The binder covers a surface of a DUF192 domain-containing protein from Anaerolineae where helices and loops expose aromatic and aliphatic side chains, along with several arginines and an aspartate. The binder is a nanobody that meets this surface with all three CDRs and part of its framework.

Target sequence: MNPMSIVEIKNLSRPLHQPLQVAYCKDFGCKLRGLTFRRALAMDEGLLMDNLRESKLDSAIHMMGVFFDLGIIWLGEDLKVIDRQFARRWLSILSPSRPARYILEVHPDRLGEFEIGHEISY

Starting nanobody: QVQLQESGGGLVQPGGSLRLSCAASGSVSSILMMGWYRQVPGKERELVATIYRDGDSGFADSARGRFTISRGNAKNTVYLQMNNLKPEDTAVYYCWSLSKVEKLTVTWGQGTQVTVSS

Modelled complex:
Amino acid sequence: MNPMSIVEIKNLSRPLHQPLQVAYCKDFGCKLRGLTFRRALAMDEGLLMDNLRESKLDSAIHMMGVFFDLGIIWLGEDLKVIDRQFARRWLSILSPSRPARYILEVHPDRLGEFEIGHEISY
Amino acid sequence: QVQLQESGGGLVQPGGSLRLSCAASGSVSSILMMGWYRQVPGKERELVATIYRDGDSGFADSARGRFTISRGNAKNTVYLQMNNLKPEDTAVYYCWSLSKVEKLTVTWGQGTQVTVSS
């Protein structure tokens, strides 16, 4: 089990109101586990999942075992925001409007800092 | 498609034990994780335990240390061993699975009642 690296998310289209530093996750195990069984997520934390290619099937997310609500932001290969949705804890399954490469999971109060078409860097 | 069949619920005194079983059939090779939720009347379903495809597991705080989750030899039956049961463990227990074929799909069992009462 290797520790995940931390990356800082920047919104190049609109500066974020506070720092966002997220775990970067590209292997199958960490993507499956996601944020399951964590007790809480702080405003400055999150998870960036990388599918390594645009995919609709691999871009779906589940909240099974996730104890808190999330903001979900899907990004394309070009790191532009494709879609964003609120994810209710425990039982939700969500898919993006079209295939995505990246899935950014944040505190739901951060969701409004991202709009479709915004360009993101990490 | 995955189908789930639960068994093992019942009435037990405080401090007792029960073992719940969940047999999966159908597209069992597509299952990524399985587990148990429970529901007390008037409340939303809450997580109890999960077992991942690789055998790792996780538990809600209310279950940690008292419950264990495991797979049978063929890996398509999951067991929840519940020890030192308390009245607050009374609920309908639902087996669930997460599978991926064309899309992520959650399948639920029909539920089995666990009642902990003197």
């Amino acid at each position: 089990m290797n520790p995940m690296s931390i990356v800082e998310i920047k919104n190049l289209s609109r500066p974020l109101h506070q720092p966002l530093q997220v775990a970067y996750c590209k292997d199958f195990g960490c993507k499956l586990r996601g944020l399951t069984f964590r007790r809480a997520l702080a405003m400055d934390e999150g998870l960036l999942m990388d599918n390594l290619r645009e995919s609709k099937l691999d871009s779906a997310i589940h909240m099974m075992g996730v104890f808190f609500d999330l903001g979900i932001i899907w990004l394309g290969e070009d790191l532009k925001v494709i879609d964003r949705q609120f994810a209710r804890r425990w039982l939700s399954i969500l898919s993006p409007s079209r295939p995505a490469r990246y899935i950014l999971e944040v505190h739901p109060d951060r969701l409004g800092e991202f709009e479709i078409g915004h360009e993101i860097s990490y | 498609q995955v189908q789930l069949q639960e068994s093992g619920g019942g009435l037990v005194q405080p401090g007792g034990s029960l073992r719940l079983s969940c047999a999966a059939s159908g597209s069992v090779s597509s299952i990524l994780m399985m587990g148990w939720y429970r529901q007390v009347p008037g409340k939303e379903r809450e997580l109890v335990a999960t077992i991942y495809r690789d055998g790792d597991s996780g538990f809600a705080d209310s279950a940690r240390g008292r419950f264990t989750i495991s797979r049978g030899n063929a890996k398509n039956t999951v067991y929840l061993q519940m020890n030192n049961l308390k009245p607050e463990d009374t609920a309908v227990y639902y087996c669930w699975s997460l599978s991926k074929v064309e899309k992520l799909t959650v399948t639920w069992g029909q539920g089995t009642q666990v009642t902990v009462s003197s």

Residues are numbered sequentially along each chain, not by an antibody scheme. All structures and effects come from a prediction model and its interface score, without experimental confirmation. Each trial mutates the template, the best design so far, and is compared with it.

## Trial 1: positions 59 and 105

The mutations are F to P at position 59 (CDR2) and T to Y at position 105 (CDR3), where the original residues graze target F37 and I93, respectively. The pair is disfavored by the calculation and dropped. The complex cannot be modelled reliably, so contacts offer no explanation, although proline may distort the backbone.

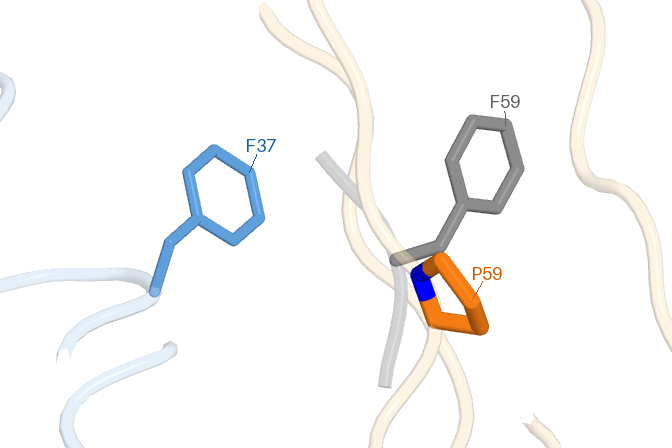
F to P at position 59 beside target F37, with the old side chain gray, the new one orange and the target blue. Each close-up shows one of several predicted models, with close polar atoms joined by dashes; the text follows the consensus of the predictions, so the two can differ.

## Trial 2: positions 52 and 101

Y to F at position 52 (CDR2) accompanies V to M at position 101 (CDR3). Y52 lies against target L32, R33 and F37 and hydrogen-bonds to T36, while V101 only brushes target L57. Predicted affinity increases, and both mutations enter the template. F52 keeps the packing without the hydrogen bond, and M101 remains peripheral, so the contacts do not explain the gain.

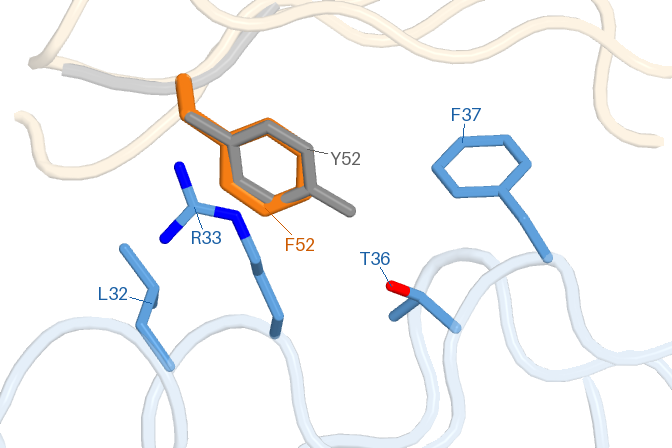
Y to F at position 52 among target L32, R33, T36 and F37.

## Trial 3: position 52

F to Y at position 52 returns the hydroxyl to the ring lying on target L32, R33 and F37. Predicted affinity is about unchanged, and F52 stays. The hydrogen bond to target T36 reappears, while binder M33 loses contact with target L32. The hydroxyl seems dispensable, and its removal alone is unlikely to explain trial 2.

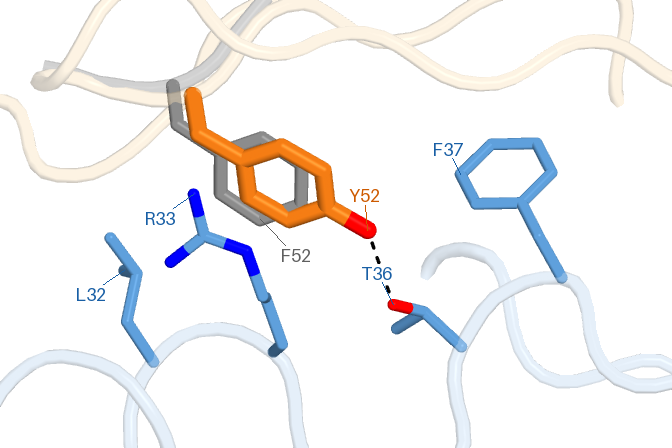
F to Y at position 52 among target L32, R33, T36 and F37.

## Trial 4: positions 52 and 56

F to L at position 52 replaces that ring, and D to E at position 56 lengthens a CDR2 acid paired with target R33. The variant is a much poorer predicted binder and is discarded. L52 contacts only R33, whereas E56 keeps the salt bridge and reaches target F37. Binder Y37, L47 and K100 also lose contacts. Lost aromatic packing is a plausible cause, but this trial cannot separate the mutations.

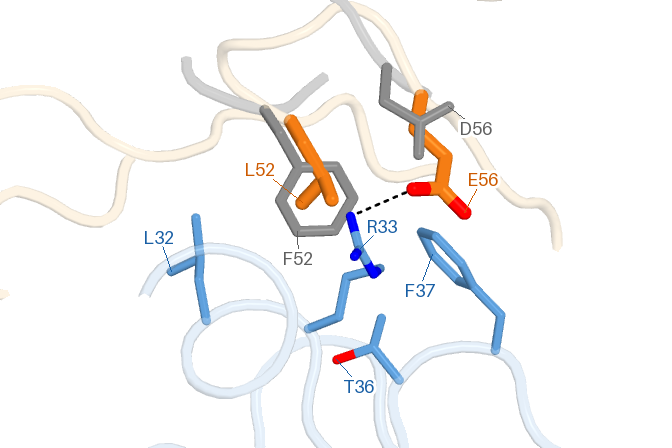
F to L at position 52 and D to E at position 56, with target L32, R33, T36 and F37.

## Trial 5: position 50

T to I at position 50 changes a CDR2 residue resting on target F37. The mutation is favored by the calculation and joins the template. I50 still rests on F37, and binder M33 trades contact with target L32 for M64. A larger, nonpolar side chain probably suits the phenyl ring better.

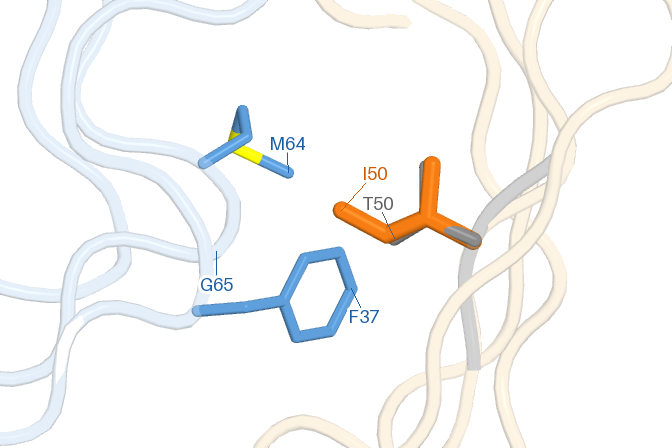
T to I at position 50 near target F37, M64 and G65.

## Trial 6: position 102

E to S at position 102 removes a CDR3 charge in marginal contact with target L57. The score is essentially level, and the template stands. Serine is equally marginal, suggesting that this side chain contributes little.

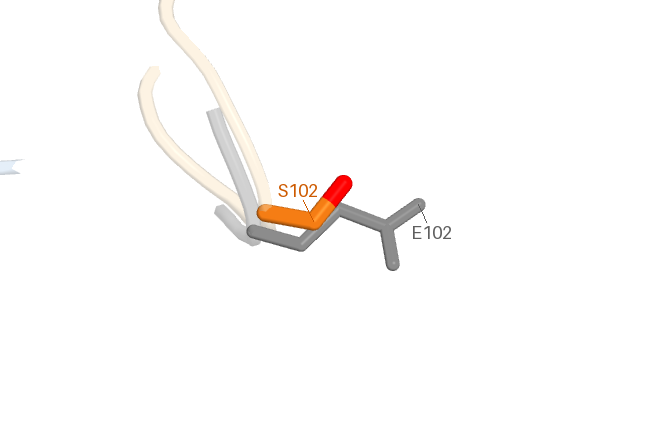
E to S at position 102, with no target residue near enough to draw.

## Trial 7: position 53

R to Y at position 53 replaces a CDR2 residue that has no persistent target contact. The result is a better predicted binder and becomes the template. Y53 settles against target F28 and L32, likely extending the nonpolar interface onto their helix.

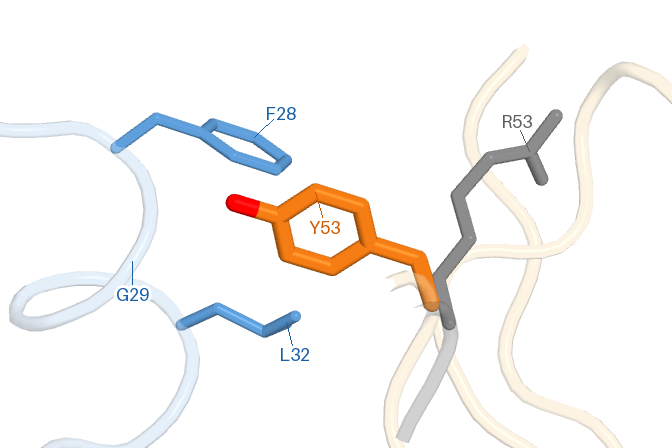
R to Y at position 53 beside target F28, G29 and L32.

## Trial 8: position 103

K to E at position 103 reverses a CDR3 charge that skims target L57. The calculation shows no clear preference, so K103 stays. Glutamate also only skims L57, and the sign of the charge appears unimportant here.

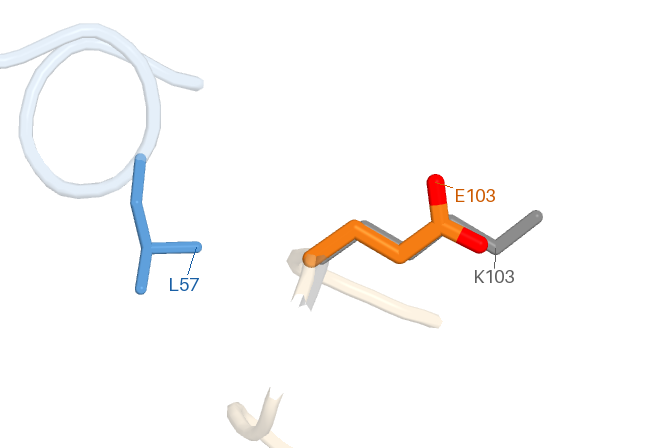
K to E at position 103 near target L57.

## Trial 9: positions 56 and 100

D to W at position 56 is combined with K to Y at position 100 (CDR3). D56 forms a salt bridge with target R33, while K100 forms one with target D58 and leans on L57. The variant is inferior by the score and is not kept. W56 lies against target R33 and F37, but Y100 scarcely reaches D58. The new packing apparently fails to repay the lost charge pairs, though neither mutation is isolated.

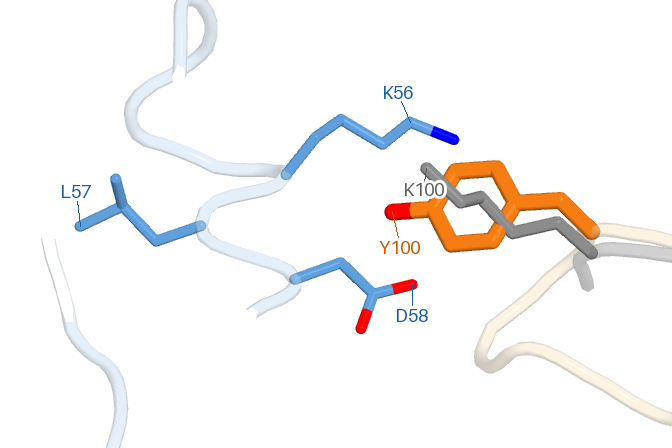
K to Y at position 100 near target K56, L57 and D58.

## Trial 10: position 100

K to G at position 100 deletes the side chain that engages target L57 and D58. Predicted affinity decreases, and K100 is retained. Glycine makes no lasting contact. Lysine probably fits because it offers both a hydrocarbon stem for L57 and a positive tip for D58, a combination that tyrosine also lacks.

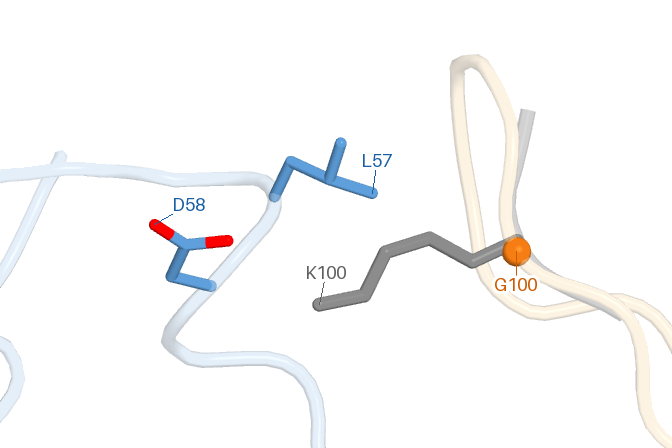
K to G at position 100 near target L57 and D58.

## Trial 11: positions 32 and 104

The mutations are L to G at position 32 (CDR1) and L to W at position 104 (CDR3). Binder L32 contacts target F28 and L32, while L104 contacts target A60, I61 and I93. The pair is strongly disfavored by the calculation and dropped. G32 gives up nearly all contact. W104 leaves I93, adds target F28, L32 and H62, and hydrogen-bonds to the A60 backbone, while binder M33 and K100 lose packing. The missing leucine, displacement of neighbors by tryptophan, or both may be responsible.

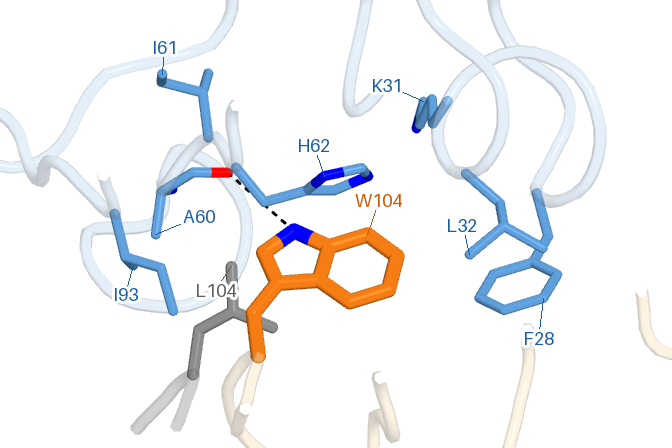
L to W at position 104 among target F28, L32, A60, I61, H62 and I93.

## Trial 12: positions 32 and 106

L to V at position 32 shortens the side chain on target F28 and L32, and V to L at position 106 (CDR3) lengthens one on target M64 and I93. The variant is a comparable predicted binder, and the template stands. Both residues keep their partners, suggesting tolerance for modest aliphatic exchanges.

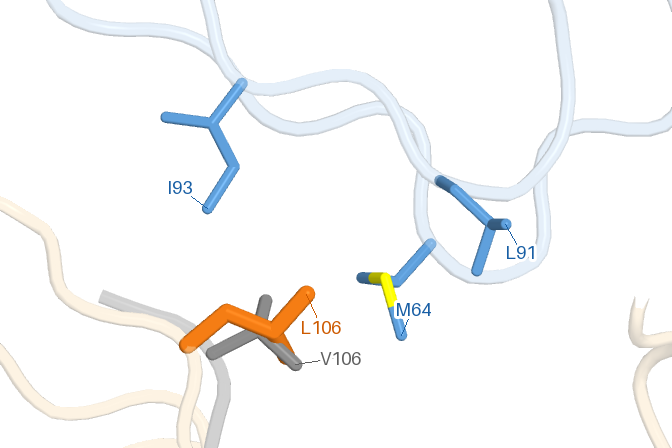
V to L at position 106 near target M64, L91 and I93.

## Trial 13: positions 34 and 105

M to S at position 34 (CDR1) and T to S at position 105 alter residues with no consistent target contact in the template. The variant is superior by the score, and both mutations are carried forward. S34 stays off the target, S105 grazes target I93, and framework E44 gains a hydrogen bond to target W90. The effect may be indirect and cannot be assigned to either serine.

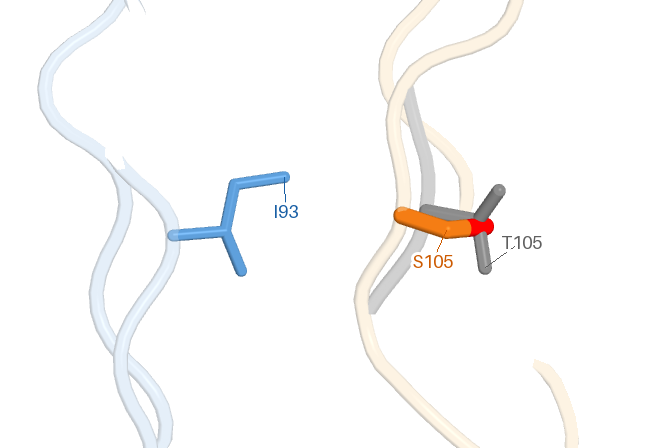
T to S at position 105 near target I93.

## Trial 14: position 96

W to L at position 96 shrinks a CDR3 residue that presses on target M64. Predicted affinity decreases, so W96 stays. L96 hardly reaches M64. Among other shifts, binder Y37 loses that methionine while I50 gains it. The broad indole likely covers M64 better than leucine can.

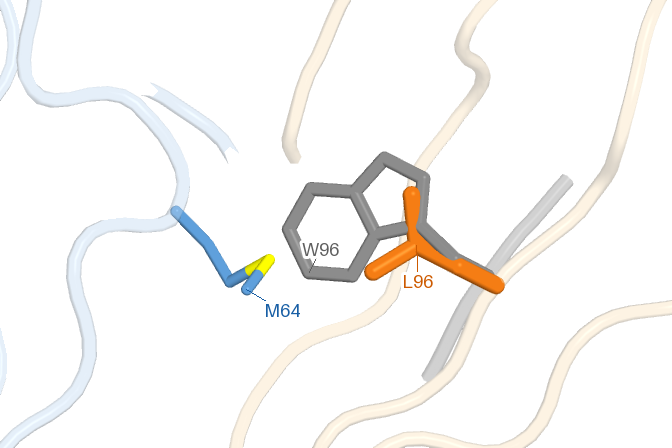
W to L at position 96 beside target M64.

## Trial 15: position 52

F to L at position 52, now made alone, removes the ring on target L32, R33 and F37. Predicted affinity decreases sharply, and F52 is retained. L52 contacts only target L32. Since tyrosine and phenylalanine perform alike and both leucine variants fare far worse, an aromatic ring seems necessary to span this patch.

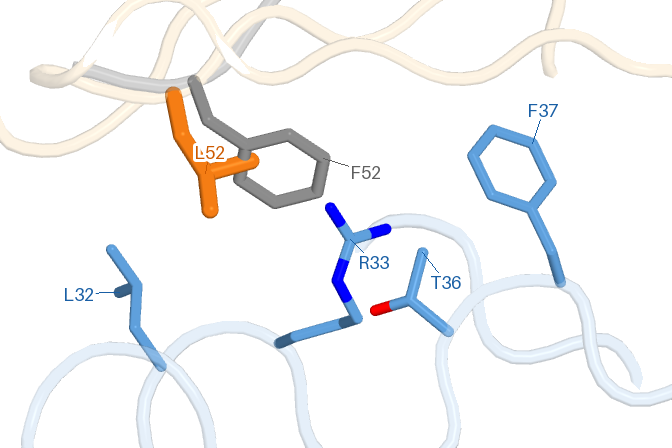
F to L at position 52 among target L32, R33, T36 and F37.

## Trial 16: positions 50 and 59

I to E at position 50 comes with F to Y at position 59. I50 rests on target F37, which F59 only brushes. The variant is far inferior by the score and is discarded. E50 still meets F37 and hydrogen-bonds to target T36, Y59 stays peripheral, and binder E44 loses its bonds to target R89 and W90. A charge in nonpolar surroundings is the likelier cause, although it is not tested alone.

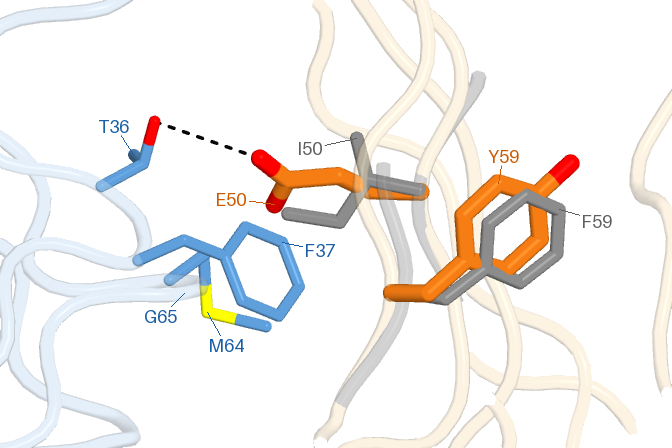
I to E at position 50 and F to Y at position 59, with target T36, F37, M64 and G65.

## The resulting design

The best design overall comes from trial 13 and is a much better predicted binder than the start, with a confidently modelled interface. Its new residues are S34, I50, F52, Y53, M101 and S105.

Final nanobody: QVQLQESGGGLVQPGGSLRLSCAASGSVSSILMSGWYRQVPGKERELVAIIFYDGDSGFADSARGRFTISRGNAKNTVYLQMNNLKPEDTAVYYCWSLSKMEKLSVTWGQGTQVTVSS

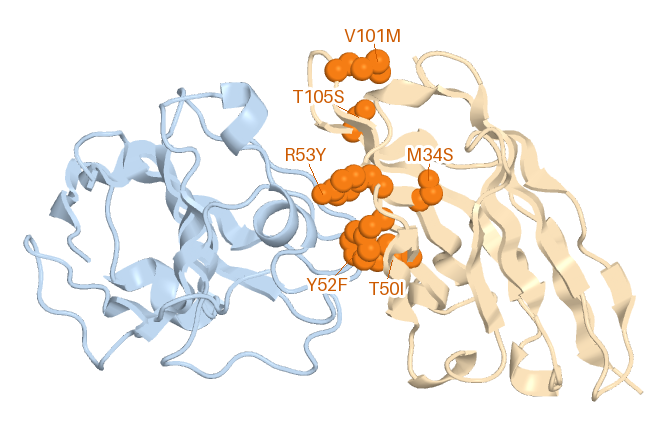
The final complex, with the target pale blue, the binder pale orange and the side chains that differ from the start as orange spheres.

The predictions favor nonpolar coverage of target F28, L32 and F37, using aliphatic residues at binder positions 32 and 50, an aromatic ring at 52 and tyrosine at 53. In CDR3 they favor tryptophan at 96 over target M64 and lysine at 100 against target L57 and D58, with aliphatic residues at 104 and 106 beside target I93.

Other modelled contacts are never tested individually. Binder D54 and D56 pair with target R33, D61 with target R39, and E44 with target R88 and R89, while framework Y37, L47 and W108 add packing.

The calculation argues against leucine at 52 or 96 and glycine at 100. On the weaker evidence of paired mutations, it also cautions against an acid at 50, proline at 59, glycine at 32 and tryptophan at 104. An added hydrogen bond does not by itself raise predicted affinity for this surface.